# Fitting a minibinder to the acidic helices of KIF2A

The surface this binder covered on the kinesin-like protein KIF2A consisted of two helices and the loop between them. It was rich in glutamate and aspartate, with a small hydrophobic patch of valine, leucine and methionine near the loop. The 91-residue minibinder lay across it using its second and third helices.

Target sequence: MEEQVLEDHRVVFQESIRWLEDEKVLLEMTEEVDYDVESYATQLEQILDQKIDILTELRDKVKSFRCALQEEEQASKQITPKRPRAL

Starting binder: NPDDDKAIRIIIKILKKLFKIVIIIIKKIRATKSSSEKRKLKSILRAIISTTIIALIRFALENIKDKKLKRKIPNSLMNILLGLKDIVHQQ

Predicted complex (target, then binder):
């Protein structure tokens, strides 16, 4: 579970770099004199919708991982460590 | 304008190659059973789409002289970028 969360975070980190580049070129297009403002708004909304979906999926995985860690911690508290015995 | 026509032909040629690459990788995504591997393949494909089409948008902004085309072509390329990313997301 931990290794899968780390790998998914690395993938989303790389996606974030791509989102920044997409948004950067979208902003560059608005620098043209007669840029299409309706297209800009639609295109930005599409970028934001994809970001929300991907980020929400990762957040839900992180929440599940935190729940698993909490369950492991509580199970550990209820188990007394085995002491060495002189047998 | 023959310079603008040449730039548009270059854009179309590169888009055709991109579409072929997109189709190949989508077929691989569909054949992949691991959701972790699917996610990696989707990320690679989105990077290819963004990198290629952003380069084409910048090329159009720098090389197309007709004011209508200089607005319309980058806008169409951005719509293609976002449409292809939406297709990848649905896989």
């Amino acid at each position: 579970m931990e290794e899968q969360v780390l790998e998914d975070h690395r993938v989303v980190f790389q996606e974030s770099i791509r989102w920044l580049e997409d948004e950067k070129v979208l902003l560059e297009m608005t620098e043209e004199v007669d840029y299409d403002v309706e297209s800009y708004a639609t295109q930005l909304e599409q970028i934001l919708d994809q970001k929300i979906d991907i980020l929400t999926e990762l957040r839900d995985k992180v929440k599940s991982f935190r729940c698993a860690l909490q369950e492991e911690e509580q199970a550990s508290k209820q188990i007394t460590p085995k002491r060495p015995r002189a047998l | 304008n023959p310079d603008d026509d040449k730039a548009i032909r270059i854009i179309i040629k590169i888009l055709k190659k991109l579409f072929k690459i997109v189709i190949i990788i989508i077929k691989k995504i569909r054949a992949t059973k691991s959701s972790s591997e699917k996610r990696k393949l989707k990320s690679i494909l989105r990077a290819i789409i963004s990198t290629t089409i952003i380069a084409l948008i910048r090329f159009a902004l720098e090389n197309i002289k007709d004011k209508k085309l200089k607005r319309k072509i980058p806008n169409s390329l951005m719509n293609i970028l976002l449409g292809l990313k939406d297709i990848v997301h649905q896989q």

Every structure and effect described here came from computational prediction, and none was measured. Each design added binder substitutions to the best sequence so far, called the parent.

## Design 1

My guess from the prediction was that R46->K/L82->Y weakened binding. On helix 2, lysine kept the salt bridge to target E15 but lost arginine's packing against it. On helix 3, tyrosine left target Q43, reached Q50 and hydrogen-bonded to D22. Binder S43, M78 and L81 all lost contacts, so the larger ring may have gained its partners at its neighbours' expense.

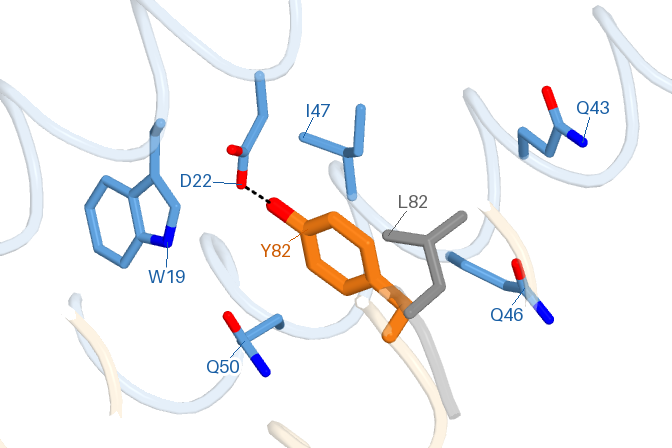
L82->Y beside target D22, Q46, I47 and Q50, with the old side chain gray, the new one orange and target residues blue. Each close-up shows one of several predicted models, with close polar atoms joined by dashes; some don't hold up in repeat predictions, and the text doesn't count them.

## Design 2

The predicted verdict on R39->Q/L61->A/P74->S was affinity-reducing. Neutral glutamine gave up the salt bridge to target D8, alanine no longer reached target E32, and serine only grazed target M29, where proline had rested. Both ends of the interface thinned at once, so the cost could not be pinned on one substitution.

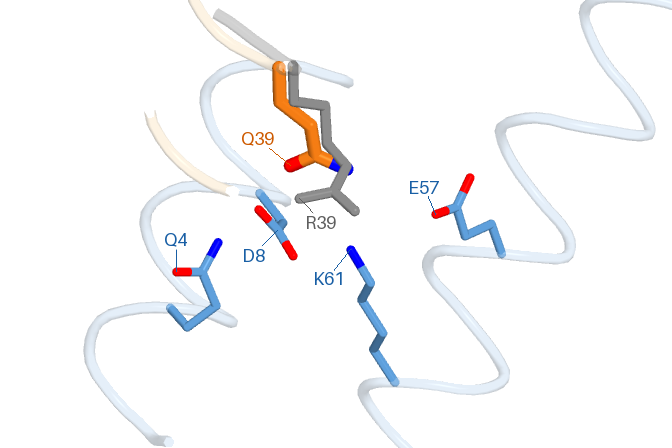
R39->Q near target Q4, D8, E57 and K61.

## Design 3

Under A47->K/L81->A, the modelled interface became much weaker. Binder A47 had sat against target R18, a rare basic residue on this surface, and lysine put a like charge beside it. Alanine at 81 lost leucine's packing against target D22. Repulsion and lost packing plausibly both contributed.

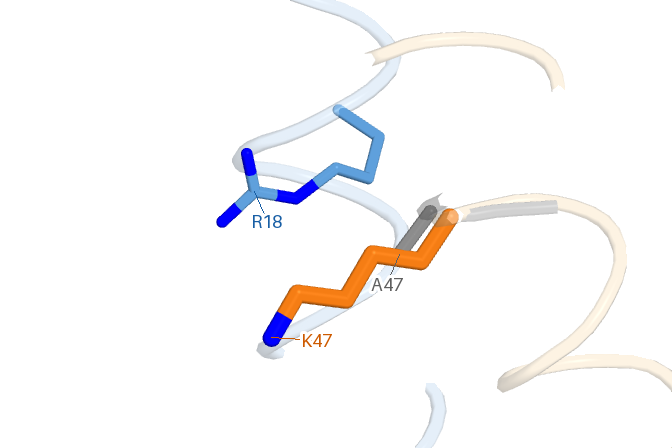
A47->K next to target R18.

## Design 4

The computed outcome of N75->L/K85->I/H89->R was a large loss of binding, with no reliable placement of the binder. In the parent, N75 hydrogen-bonded to target S39 and Q43, K85 paired with target D22, and H89 made only glancing contact. Leucine and isoleucine cannot form those polar side-chain links, which may have unmoored helix 3.

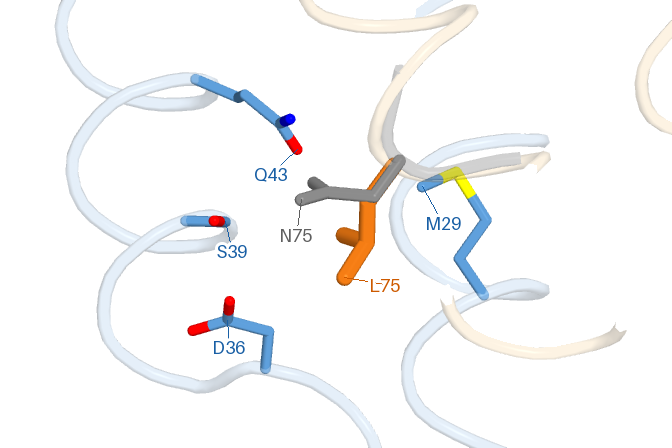
N75->L laid onto the parent's pose, near target M29, D36, S39 and Q43.

## Design 5

In the I54->L/N75->D/L81->F variant, predicted recognition of the target was far poorer than in the parent. No dependable complex emerged. Judging from the parent, aspartate would have brought negative charge near target D36, phenylalanine might have crowded target D22, and leucine would have reshaped the contact with target E21, D22 and V25.

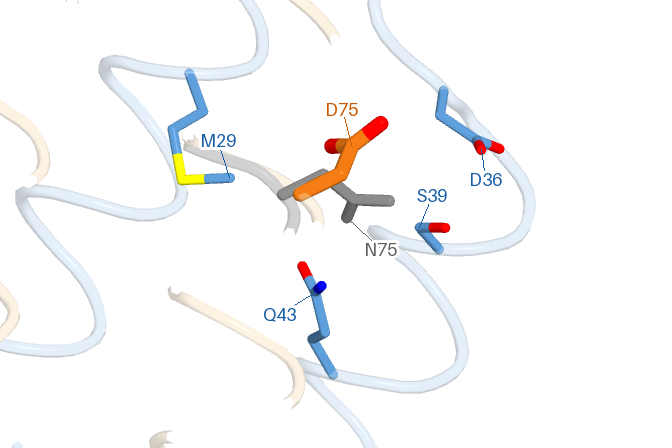
N75->D superimposed on the parent's pose, with target D36, S39 and Q43.

## Design 6

My read on R46->K/K70->A/L81->F was a large loss in predicted affinity. The binder's position became uncertain. Its K70 had only brushed target E32, whereas R46 and L81 had leaned on target E15 and D22. Both R46->K and L81->F had appeared in earlier losses, though never alone.

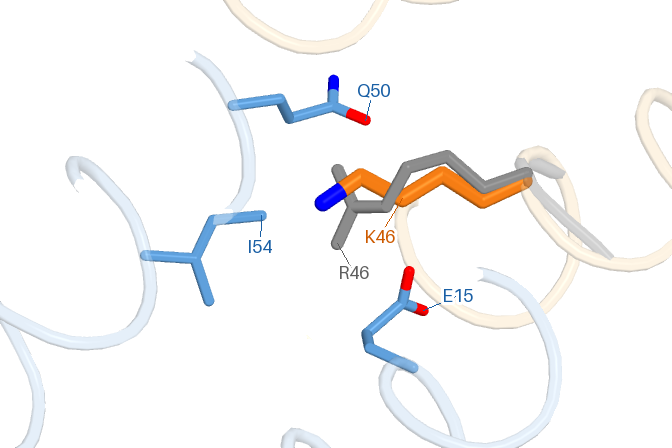
R46->K placed in the parent's pose, with target E15, Q50 and I54.

## Design 7

Going by the model, I judged that R46->V/I57->K/R71->H greatly weakened binding. It gave no trustworthy arrangement to inspect. Valine could not replace the salt bridge to target E15, lysine put a charge where isoleucine had covered hydrophobic target V25 and M29, and histidine shortened the side chain that had reached target Y35.

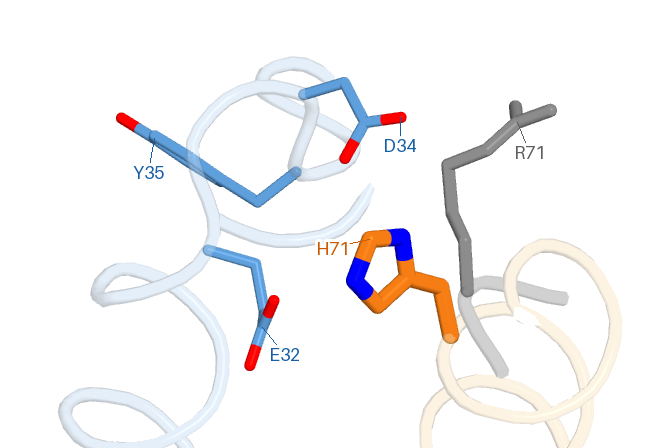
R71->H by target loop residues E32, D34 and Y35.

## Design 8

The prediction marked R46->K/I54->E as strongly affinity-reducing, and left the binding pose unresolved. Binder I54 had lain against target E21, D22 and V25, so glutamate there would have faced acidic neighbours. Repulsion was a reasonable suspect, since R46->K had accompanied a milder loss in design 1.

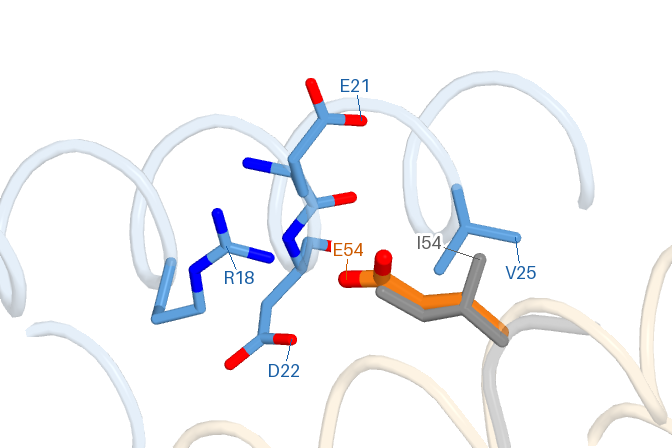
I54->E laid onto the parent's pose, among target R18, E21, D22 and V25.

## Design 9

With I54->L/I57->A/L82->M, the interface was predicted to become much weaker. Leucine at 54 kept the same partners. Alanine at 57, however, lost target M29 and scarcely reached V25, while methionine at 82 held target I47 but let go of Q43 and Q46. The distant salt bridge from binder R39 to target D8 also vanished. Staying nonpolar was apparently not enough without the right size and shape.

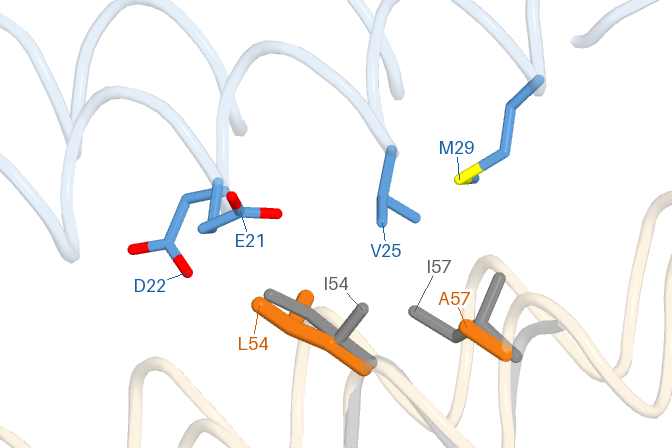
I54->L/I57->A opposite target E21, D22, V25 and M29.

## Design 10

The outcome of T51->I/N79->S was no real change in computed binding, and the parent stayed. Position 51 only skimmed target R18 with either side chain. Serine at 79 preserved asparagine's hydrogen bond to target Q43, suggesting that a smaller polar residue could do the same job.

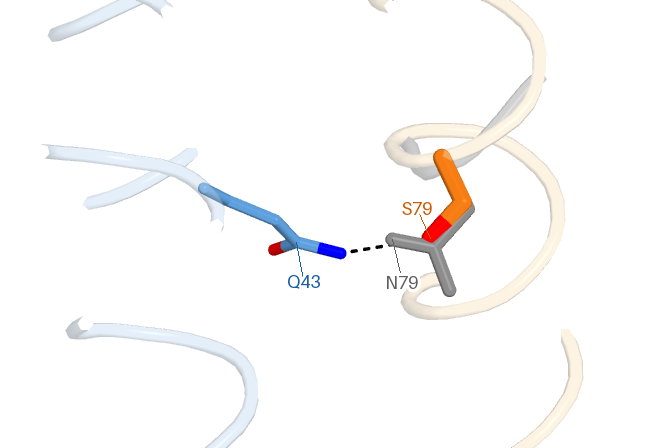
N79->S beside target Q43.

## Design 11

In the R39->K/I57->V/L82->V variant, modelled recognition was poorer than in the parent. Lysine retained the salt bridge to target D8 and added another to E57. Both valines covered less ground: binder position 57 lost target M29, and position 82 lost target Q43 and I47. As in design 9, reduced packing at these sites seemed the likelier cause.

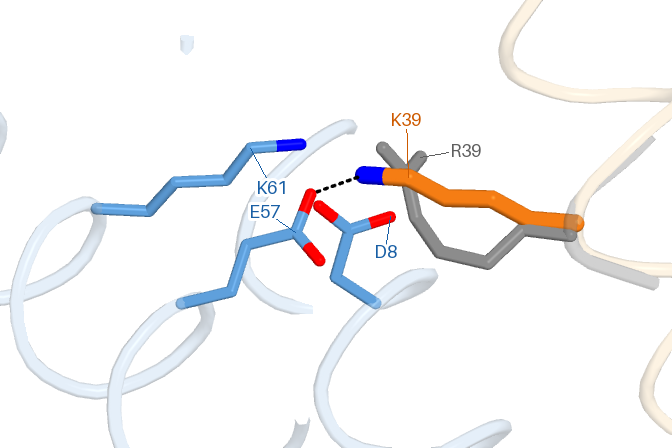
R39->K with target D8, E57 and K61.

## Design 12

I read S43->N/M78->P/N79->A as a steep drop in expected affinity. No convincing pose was found. Binder M78 had nestled among target L26, M29 and Q43, and proline would both remove that reach and tend to disrupt helix 3. Alanine could not keep the hydrogen bond to target Q43, and asparagine altered the side chain that had bonded to target E15.

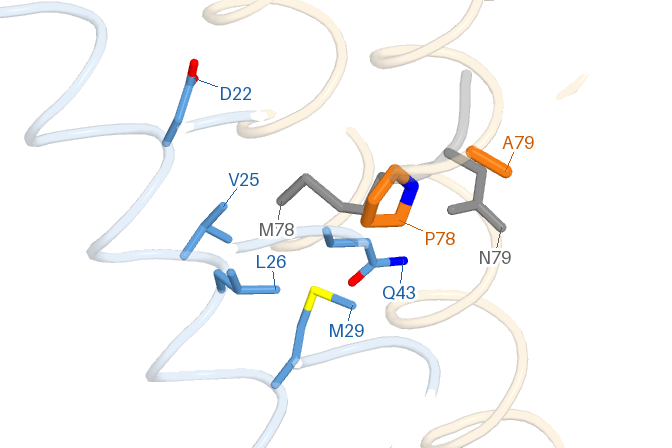
M78->P/N79->A overlaid on the parent's pose, near target V25, L26, M29 and Q43.

## Design 13

My guess, based on the computation, was that A47->D/L81->V/L82->H sharply weakened binding. The binder could not be placed with confidence. Aspartate might seem a good partner for target R18, but it needed more room than alanine. Meanwhile, helix 3 gave up leucines that had rested on target D22, Q43, Q46 and I47, which could have masked any benefit.

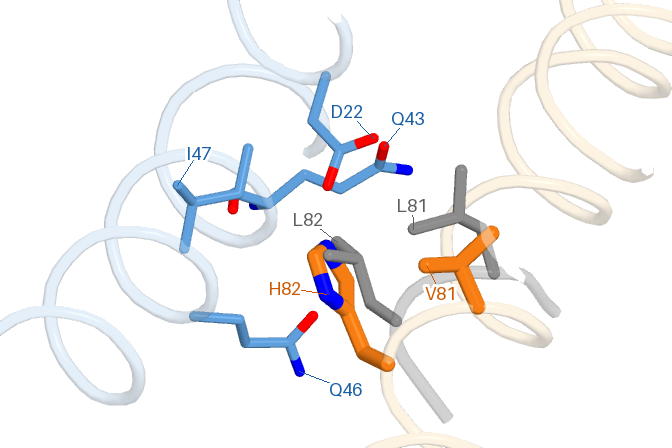
L81->V/L82->H with target D22, Q43, Q46 and I47.

## Design 14

The predicted verdict on I54->N/R71->K was affinity-enhancing, and this design became the parent. Asparagine stayed against target V25 and hydrogen-bonded to D22, a carboxylate that isoleucine could only lean on. Lysine at 71 traded target Y35 for packing on D36 and a hydrogen bond to the D34 backbone. Binder S50 also settled against target R18, and binder R58 paired with target E21. Both new side chains donated hydrogen bonds, and either could have driven the gain.

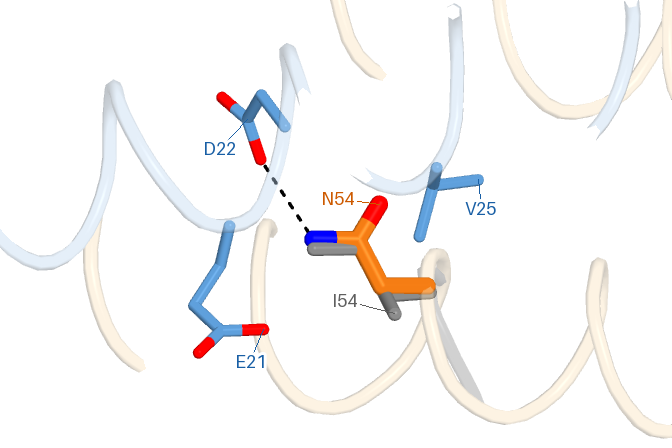
I54->N facing target E21, D22 and V25.

## Design 15

Under R39->E/N54->K, the computed interface became far weaker than the new parent's. Reversing the charge at 39 removed the salt bridge to target D8, and neighbouring binder K40 lost its bridge to target E7. Lysine at 54 paired with target E21 but surrendered the hydrogen bond to D22. The new ion pair evidently did not cover the losses.

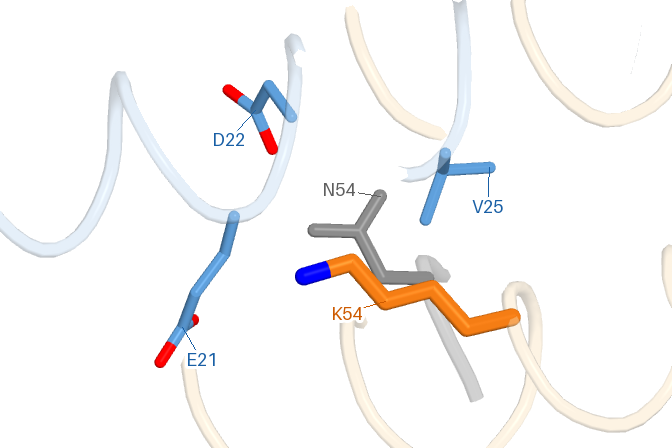
N54->K alongside target E21, D22 and V25.

## Design 16

The predicted outcome of S50->V/L61->I/H89->M was a large loss of binding, with no well-defined complex. In the parent, S50 hydrogen-bonded to target D22 and H89 to target D53, roles that their nonpolar replacements could not fill. Isoleucine also changed the shape presented to target E32.

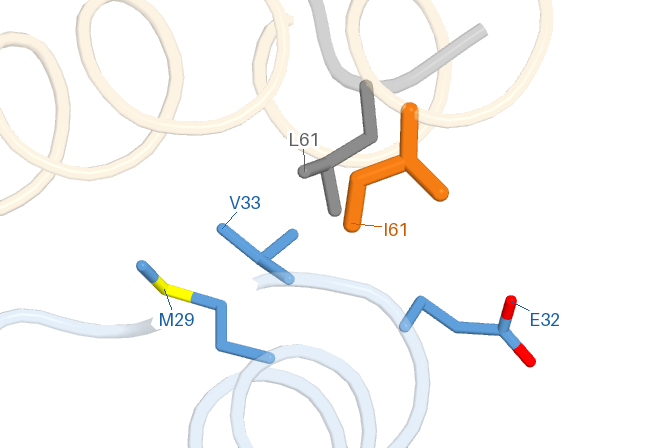
L61->I near target M29, E32 and V33.

## Design 17

In the L45->A/L61->R/D86->K variant, predicted recognition improved over the parent, and all three substitutions were carried forward. Leucine at 61 had merely rested on target E32. Arginine formed salt bridges with target E28 and E32, lay along E28 and hydrogen-bonded to its backbone, although binder R58 lost its bridge to target E21.

Positions 45 and 86 had no lasting target contact before or after. Arginine thus offered the most visible explanation, but it was not tested alone, and D86->K also made the binder more positive toward an acidic target.

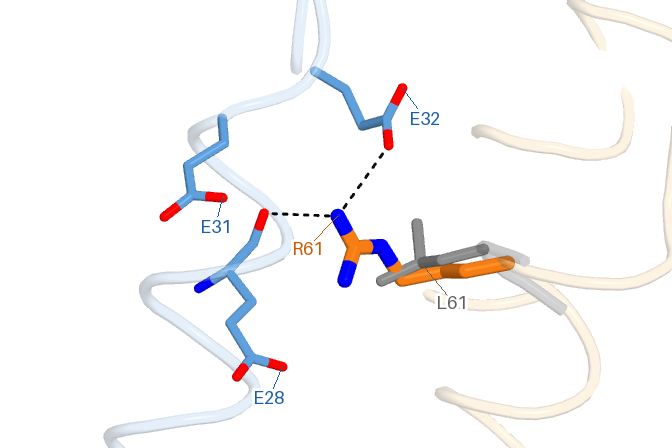
L61->R among target E28, E31 and E32.

## Design 18

My read on R39->K/K42->M was probably no real difference in predicted affinity, and neither substitution was kept. In this parent, R39 bridged to both target D8 and E57, and lysine did the same, remaining near target K61. Position 42 stayed off the interface. Charge seemed to matter more at 39 than which basic residue supplied it.

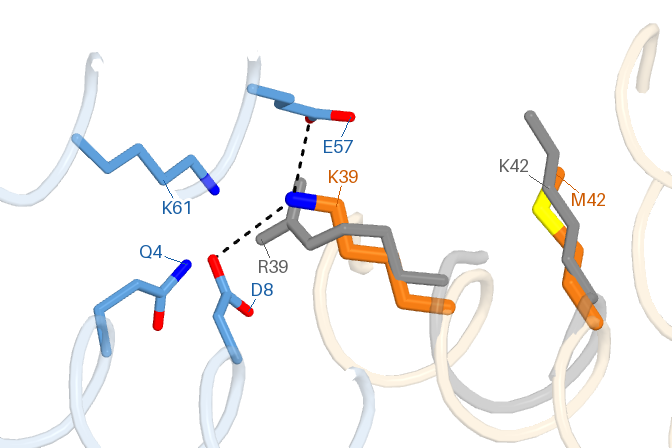
R39->K/K42->M with target Q4, D8, E57 and K61.

## Design 19

From the model, my guess was that A47->G/P74->M left binding about unchanged, so the parent stood. Glycine mostly withdrew from target R18, while methionine kept proline's contact with target M29 and extended to E32. Binder R61 and K70 gained salt bridges to target E31 and E32, respectively, but R61 lost its packing and backbone hydrogen bond at target E28. These exchanges may have cancelled out.

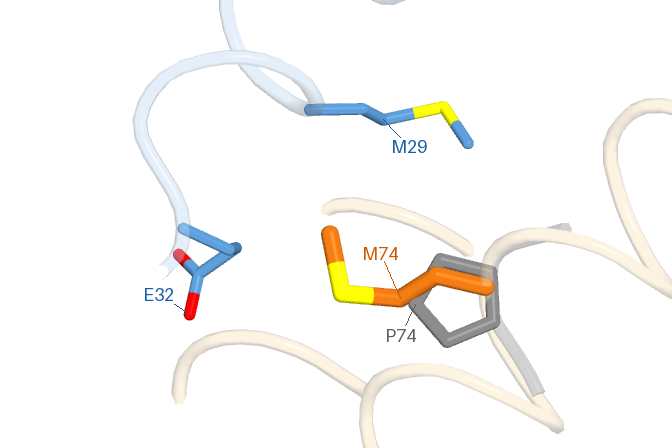
P74->M beside target M29 and E32.

## What this surface wants from a binder

The best predicted binder was design 17, which differed from the start by L45->A/I54->N/L61->R/R71->K/D86->K.

Final binder: NPDDDKAIRIIIKILKKLFKIVIIIIKKIRATKSSSEKRKLKSIARAIISTTINALIRFARENIKDKKLKKKIPNSLMNILLGLKKIVHQQ

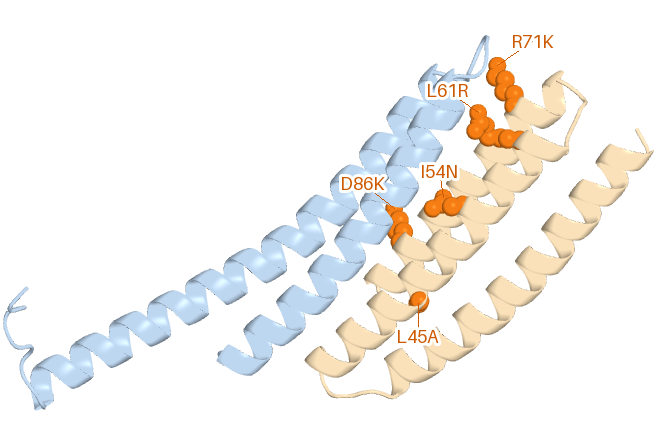
The final complex, with the target pale blue, the binder pale orange and side chains that differ from the start as orange spheres.

The predictions favored basic side chains opposite the target's acids: arginine or lysine at binder position 39 for target D8 and E57, K40 for target E7, R46 for target E15, R61 for target E28 and E32, and K85 for target D22. They also favored hydrogen-bond donors, with binder S50 and N54 meeting target D22, K71 reaching the target loop's backbone, asparagine or serine at 79 meeting target Q43, and H89 meeting target D53.

Between these polar anchors, the preferred designs kept full-sized hydrophobic residues. Binder I57 and M78 covered the target's V25, L26 and M29 patch, helped by proline or methionine at 74, while binder L81 and L82 lay against target D22, Q43 and Q46.

Substitutions always came in groups, so the lessons for single positions remain inferences. With that limit, the predictions argued against acids at binder positions 39, 54 and 75, a positive charge beside target R18, smaller side chains at binder 57, 81 and 82, proline at 78, and nonpolar replacements for side chains that hydrogen-bonded to the target.